# Shaping a minibinder against UbiX

Our target was the flavin prenyltransferase UbiX from Archaeoglobus fulgidus: MRFVVALTGASGQILGIRLIEKLTELGAEVYAVASRAAKITLKAETDYDEGYVREIATKYYDEDEIAAPFASGSFRHDGMAVVPCSIKTASSIAYGIADNLIARAADVTLKEKRRLVLAIREAPLHSGHLKTLARLAEMGAVIFPPVLSFYTRPKSVDDLIEHTVSRIAEQLGVEVDYRRWG

We began with this 91-residue minibinder: GYKELKNLSPSQQQQMAKLLLQWAKDKKAAGDDDDDNVLNIAEFDEEDATAFFFSMFLSDDDDEDANALADRIYDKFEKDYGKLISEIMNQ

Predicted structure:
């Protein structure tokens, strides 16, 4: 399996890191890209930096590398996740207003009818945000705000992160083991 | 830039969203079509234009790359329609 994972400028960079780690641990190829804003937020929120993303991904691209293979529909992959996804990045994808690699790759993913998962990290949301997310859902994107699941009886923040990441990986079509409701 | 738009009244913000849509339609009608983003905005109905405007220009966001895109679009809009923008802002 082959996936694109993008990190954008929103809180929750650890979710993107753990998703890359989980997908590669499961044997997938992961093509990663972090926006400039994501690199700043990553260093503010975690002990990781861009170098670690480069280390754990199969290949890593800067957001300005518009010639990256996944910017073209001829490059086959099994899905893309934007984790975390800023609300402005979501808007850029929803309305086709884009000039960077992440938004271009998301557009290609939707056009090729591949899985696109957007881990929207924004609260509260106003009406413009809600209409934007509805539009993305109509376009075929999976809108996955990283909400907390307490039925798993988490003992730590890491338990919440692992569960959320597993559910995102499942939305990409990956078989994962995690505690389910029921 | 566009960052002051969040301080406008809701009525002024709605007027600004409608003006942005009209600007994009005017650019398309004039055959000024070298910017795919402007041409895409021209195809919005009023509801989509309002949602787009609110999402792109009225949100505070740490995503500097997305902010730069918003800046580039707003700068073109302001270059062409600066007088009309000022009229709305000074109500």
């Amino acid at each position: 399996m082959r996936f694109v994972v993008a990190l954008t400028g929103a809180s929750g960079q650890i979710l993107g890191i753990r998703l890359i780690e989980k997908l590669t641990e499961l044997g997938a190829e992961v093509y990663a890209v972090a926006s400039r804003a994501a690199k700043i937020t990553l260093k503010a929120e975690t002990d990781y930096d861009e170098g670690y993303v480069r280390e754990i991904a199969t290949k890593y691209y800067d957001e300005d590398e518009i010639a990256a293979p996944f910017a073209s529909g001829s490059f086959r992959h099994d899905g893309m996740a934007v984790v975390p996804c800023s609300i402005k990045t979501a808007s850029s994808i929803a309305y086709g207003i884009a000039d960077n690699l992440i938004a271009r790759a998301a557009d290609v993913t939707l056009k090729e009818k591949r899985r696109l998962v957007l881990a929207i990290r924004e609260a509260p949301l106003h009406s413009g945000h809600l209409k934007t997310l509805a539009r993305l859902a109509e376009m075929g994107a999976v809108i996955f705000p990283p909400v907390l699941s307490f039925y798993t009886r988490p003992k730590s923040v890491d338990d919440l992160i692992e569960h959320t990441v597993s559910r995102i990986a499942e939305q990409l079509g990956v078989e994962v083991d995690y505690r389910r409701w029921g | 830039g566009y960052k002051e738009l969040k301080n406008l009244s809701p009525s002024q913000q709605q007027q600004m969203a409608k003006l942005l849509l009209q600007w994009a339609k005017d650019k398309k009608a004039a055959g000024d079509d070298d910017d795919d983003n402007v041409l895409n905005i021209a195809e919005f109905d009023e509801e989509d234009a309002t949602a787009f405007f609110f999402s792109m220009f009225l949100s505070d966001d740490d995503d500097e790359d997305a902010n730069a895109l918003a800046d580039r679009i707003y700068d073109k809009f302001e270059k062409d329609y600066g007088k009309l923008i000022s009229e709305i802002m000074n109500q």

Let me show you around the site on the target. One stretch ran from S86 to N100, offering the positive charge of K88, the hydroxyls of S86, T89, S91 and S92, and the greasy surfaces of Y95 and I97. Another ran from H126 to R135, and G9 and the residues around R36 also bordered the site.

Every structure and binding outcome here was computed, not measured in a laboratory. A script chose the mutations, each time altering the best design so far. The starting design could not be placed reliably on the target.

## Trial 1: N40->R

Given N40->R, the variant was expected to surpass the starting design in binding the target. A definite pose emerged, in which the arginine, in binder helix 3, hydrogen-bonded to the backbone of target Y95 and lay against target I97. Its long stem and polar tip could do both jobs, which apparently outweighed having the positive target R135 nearby. This mutation was carried forward.

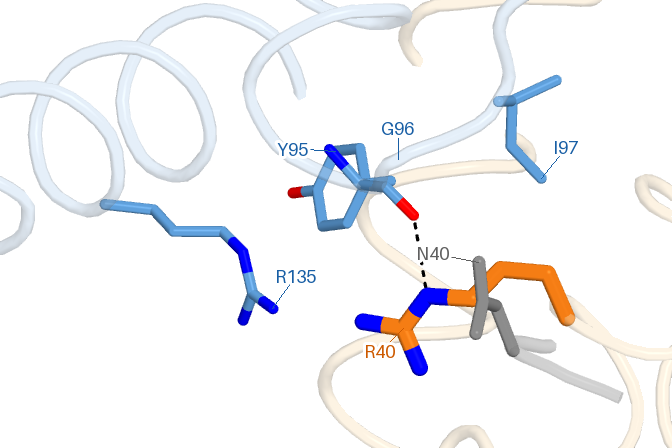
Here is N40->R, the old side chain gray and the new one orange, with target Y95, G96, I97 and R135 in blue. The close-ups each come from a single predicted structure, whose polar contacts are dashed; the discussion ignores those that don't recur across predictions.

## Trial 2: A51->Y + D61->M

Next to the best design so far, the A51->Y + D61->M variant was predicted to bind far worse. Binder A51, in helix 4, had rested against target K131, while binder D61, in a loop, had hydrogen-bonded to the backbone of target K88. Now no dependable pose remained. Tyrosine may have been too bulky, and a methionine side chain could not replace that hydrogen bond, but we could not separate the effects. Both were discarded.

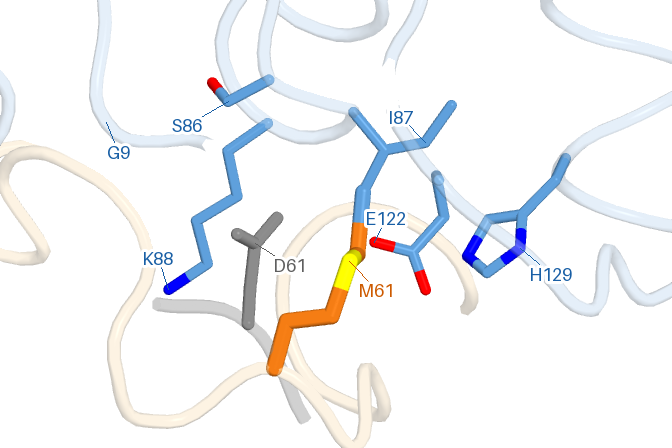
D61->M appears with target residues including I87, K88, E122 and H129.

## Trial 3: I41->W + D63->S + E64->V

In terms of predicted binding, I41->W + D63->S + E64->V was a large step backward. Binder I41, in helix 3, had only grazed target I97, and binder E64, in helix 5, had only grazed target A37. The binder's loop residue D63, however, had hydrogen-bonded to target S86 and T89 and paired its backbone with that of target G9. That made D63 the natural suspect, although the variant had no reliable pose to check. None of the three was kept.

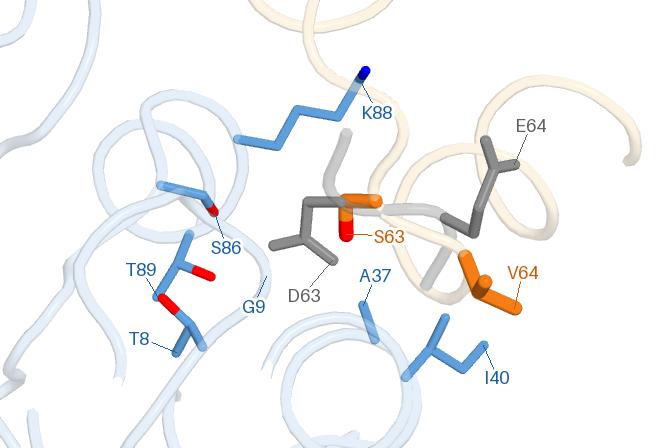
D63->S + E64->V is shown with target G9, A37, S86 and T89 among its neighbours.

## Trial 4: R40->F + F54->Y + A66->D

The computed outcome of R40->F + F54->Y + A66->D was a less stable complex. Phenylalanine lacked the polar tip with which binder R40 had reached target Y95. Binder F54, in helix 4, had bonded to target H126 through its backbone, as tyrosine also could, and binder A66, in helix 5, had leaned on target K88. With the new placement uncertain, the cause stayed open, and the set was dropped.

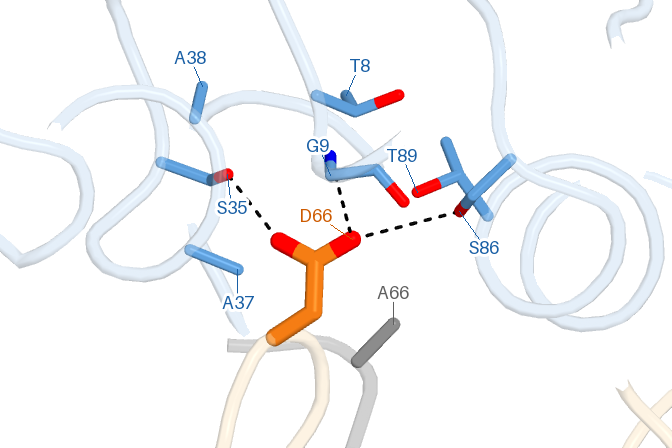
A66->D is drawn with the old binder laid onto the new pose, near target G9, S35, A37, S86 and T89.

## Trial 5: R40->N + F54->H + A66->P

Carrying R40->N + F54->H + A66->P, the binder was predicted to attach about as firmly as the best design so far. The pose shifted. Binder N40 merely brushed target Y95 to I97, and binder P66 made only glancing contact around target K88. Binder H54, meanwhile, settled against target H126 and G128 and hydrogen-bonded to the G128 backbone. Those gains may have offset the missing arginine, which was evidently dispensable in this combination. The variant was not adopted.

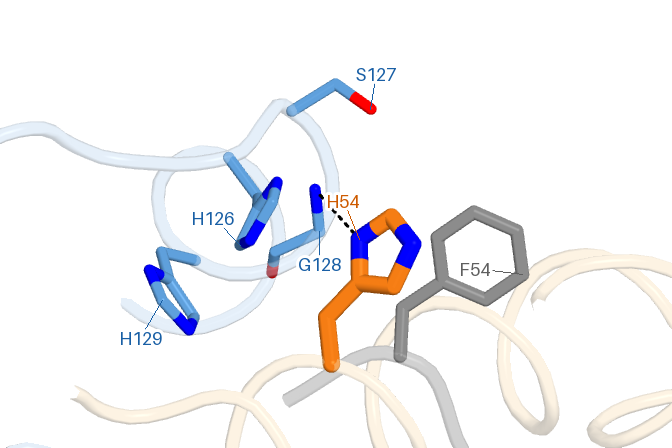
F54->H is shown beside target H126, S127, G128 and H129.

## Trial 6: D48->Q + A51->L

Binding was modelled for D48->Q + A51->L, and the pair hurt it. In helix 4, binder D48 had formed a salt bridge with target R135, which neutral glutamine could not preserve. Leucine added bulk where binder A51 had met target K131. Either might explain why no clear pose survived, and neither went forward.

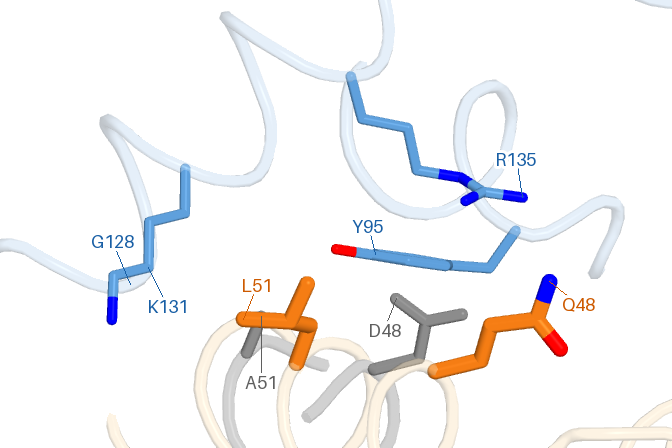
D48->Q + A51->L appears with target Y95, G128, K131 and R135.

## Trial 7: F54->Q + S55->N

Given F54->Q + S55->N, the variant was expected to roughly equal the best design so far. Binder Q54 lay against target G128. Next door in helix 4, N55 kept serine's hydrogen bond to target S91 and added bonds to target T132 and the backbone of G128 and H129. But binder F44 and A51 lost their packing against target I97 and K131, perhaps cancelling the benefit. The pair was set aside.

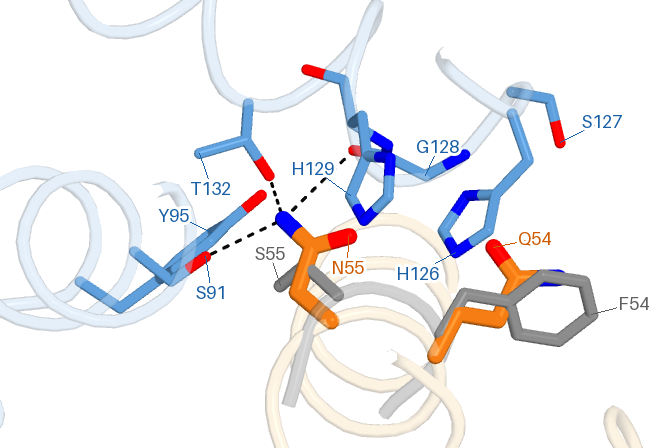
F54->Q + S55->N is drawn with target residues including S91, G128, H129 and T132.

## Trial 8: D33->K + D45->S + F54->Q

Next to the best design so far, the D33->K + D45->S + F54->Q variant was predicted to bind better. Binder Q54 retained the backbone bond to target H126 and gained contact with target G128. Binder L58 also bonded to target H126, and binder D48 met target Y95.

The binder's loop positions 33 and 45 had no lasting target contact before or after, though making an acidic binder less negative could have mattered indirectly. No single mutation could take the credit, and all three were carried forward.

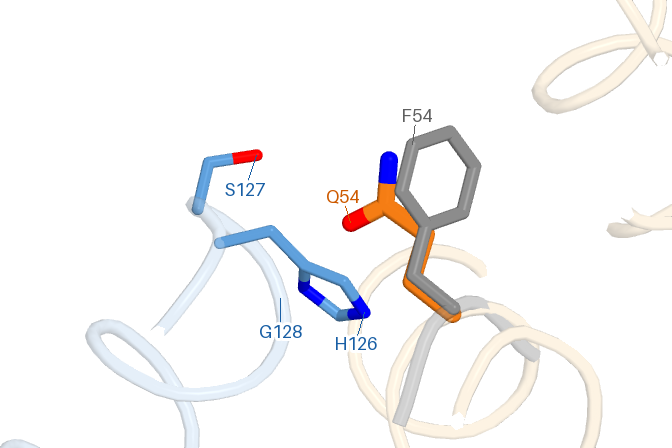
F54->Q is shown alongside target H126, S127 and G128.

## Trial 9: A70->D

In terms of modelled binding, A70->D was a step backward. Binder A70, in helix 5, had scarcely reached target K88, whereas aspartate formed a salt bridge with it. That sounds attractive, but binder M56 lost its backbone bond to that lysine, and binder F44 and D48 lost their packing against target Y95. The bridge may have cost more elsewhere than it paid back. Alanine stayed.

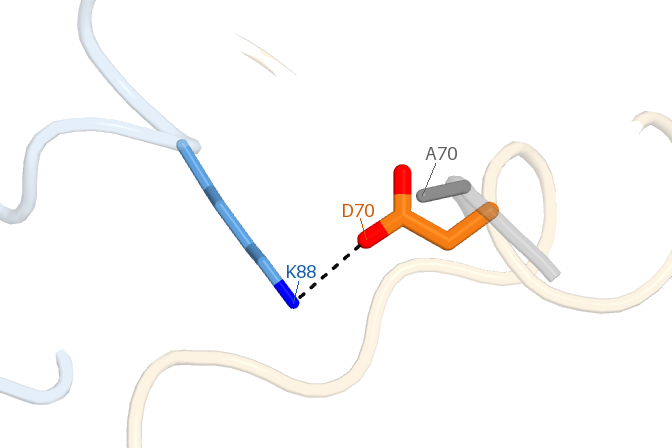
A70->D appears with target K88.

## Trial 10: S55->A

The predicted effect of S55->A was to destabilize the complex. Removing the binder's hydroxyl removed its hydrogen bond to target S91, leaving only faint contacts there. Binder R40 also lost its bond to target Y95. This polar corner seemed to want a hydrogen-bonding partner, which both serine and asparagine had supplied. Serine was retained.

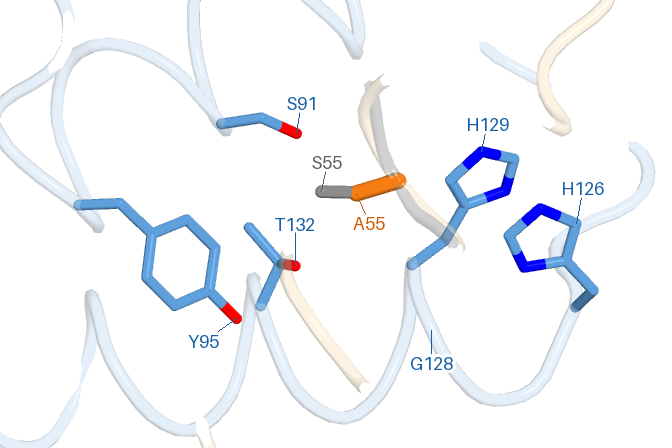
S55->A is shown among target S91, Y95, H126, G128, H129 and T132.

## Trial 11: D61->Y

Carrying D61->Y, the binder was expected to attach less firmly. Binder D61 had nestled against target K88 and bonded to its backbone, while tyrosine found no steady partner. Binder M56 lost hold of that lysine too. A compact polar residue probably suited this loop better, even with the negative target E122 nearby. The mutation was dropped.

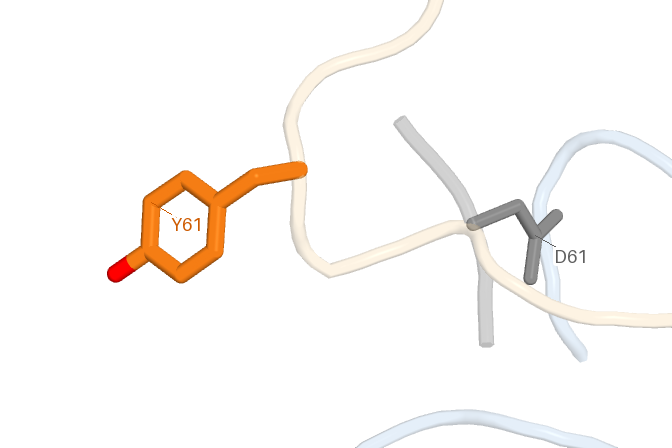
D61->Y is shown with the old binder laid onto the new pose and no target residue near enough to draw.

## Trial 12: A66->M + N67->D

Binding was computed for A66->M + N67->D, which helped greatly. In binder helix 5, methionine reached target T89 as well as K88, and aspartate turned a hydrogen bond with target K88 into a salt bridge. Binder D61 gained its own bridge to that lysine and contact with target I87. A lysine has a greasy stem and a charged tip, and this arrangement plausibly satisfied both. The mutations were carried forward together, their separate shares unknown.

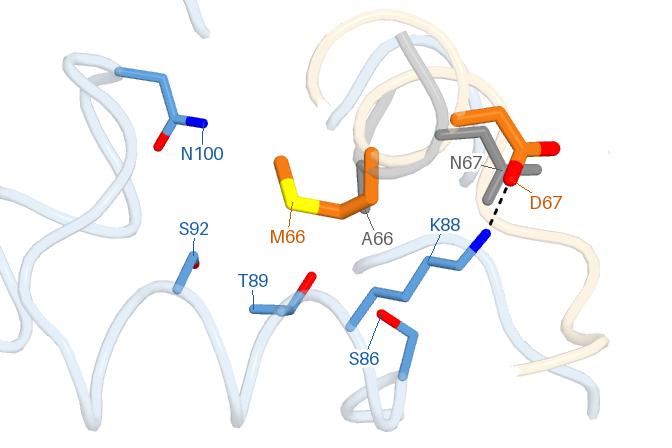
A66->M + N67->D is drawn with target S86, K88, T89, S92 and N100.

## Trial 13: Q54->E

Given Q54->E, the variant was expected to bind about as well as the best design so far. Glutamate made the same contacts with target H126 and G128, although binder D61 slipped off target I87. The added charge at binder position 54 seemed to matter little. Glutamine remained.

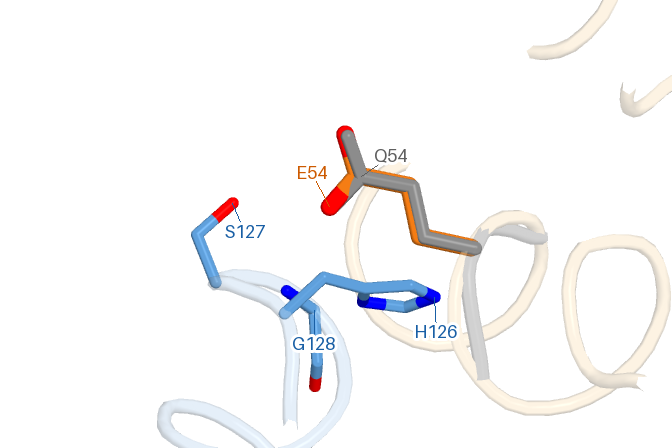
Q54->E appears beside target H126, S127 and G128.

## Trial 14: M56->Q + M66->E

Next to the best design so far, the M56->Q + M66->E variant was predicted to bind far worse. Both binder methionines, in helices 4 and 5, had pressed against target K88. In a shifted pose, binder Q56 hydrogen-bonded to target S92 and the K88 backbone, while binder E66 moved over to target A37 and I40. Binder R40 also came off target I97. The new polar bonds apparently could not make up for the lost packing, and neither mutation was kept.

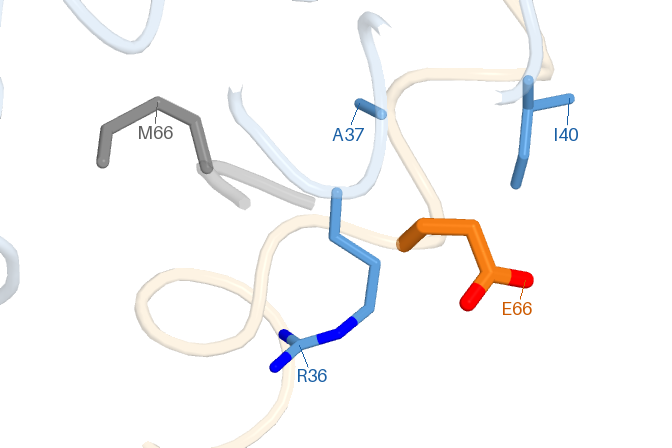
M66->E is shown with the old binder laid onto the new pose, near target R36, A37 and I40.

## The final design

The overall best came from trial 12 and carried D33->K + N40->R + D45->S + F54->Q + A66->M + N67->D. It had a confidently modelled interface and was predicted to bind far better than the start.

Here was its sequence: GYKELKNLSPSQQQQMAKLLLQWAKDKKAAGDKDDDNVLRIAEFSEEDATAFFQSMFLSDDDDEDMDALADRIYDKFEKDYGKLISEIMNQ

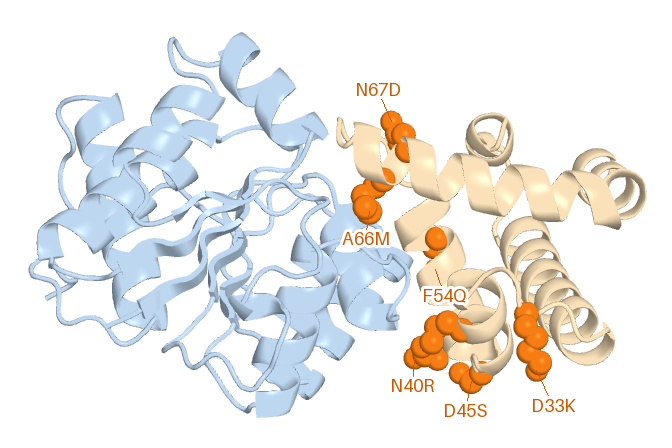
The whole final complex shows the target in pale blue and the binder in pale orange, with side chains that differ from the start as orange spheres.

## What this target wanted

So what should you take home? Around target K88, the predictions favored flexible nonpolar side chains at binder positions 56 and 66, together with aspartates at 61 and 67. Over target Y95 and I97, they favored arginine at binder position 40, though one combination managed without it. The binder's aromatic F44 and F52 covered the same patch but were never varied.

The favored designs also kept a hydrogen-bonding side chain at binder position 55 for target S91, binder D48 for target R135, and binder D63 for target S86 and T89, although those aspartates were only changed alongside other residues. Binder position 54 accepted glutamine or glutamate.

The predictions argued against large, uncharged replacements for binder D61, against making both methionines polar and, more tentatively, against bulk at binder position 51. They also disfavored aspartate at binder position 70, where an extra salt bridge to target K88 came with lost contacts elsewhere.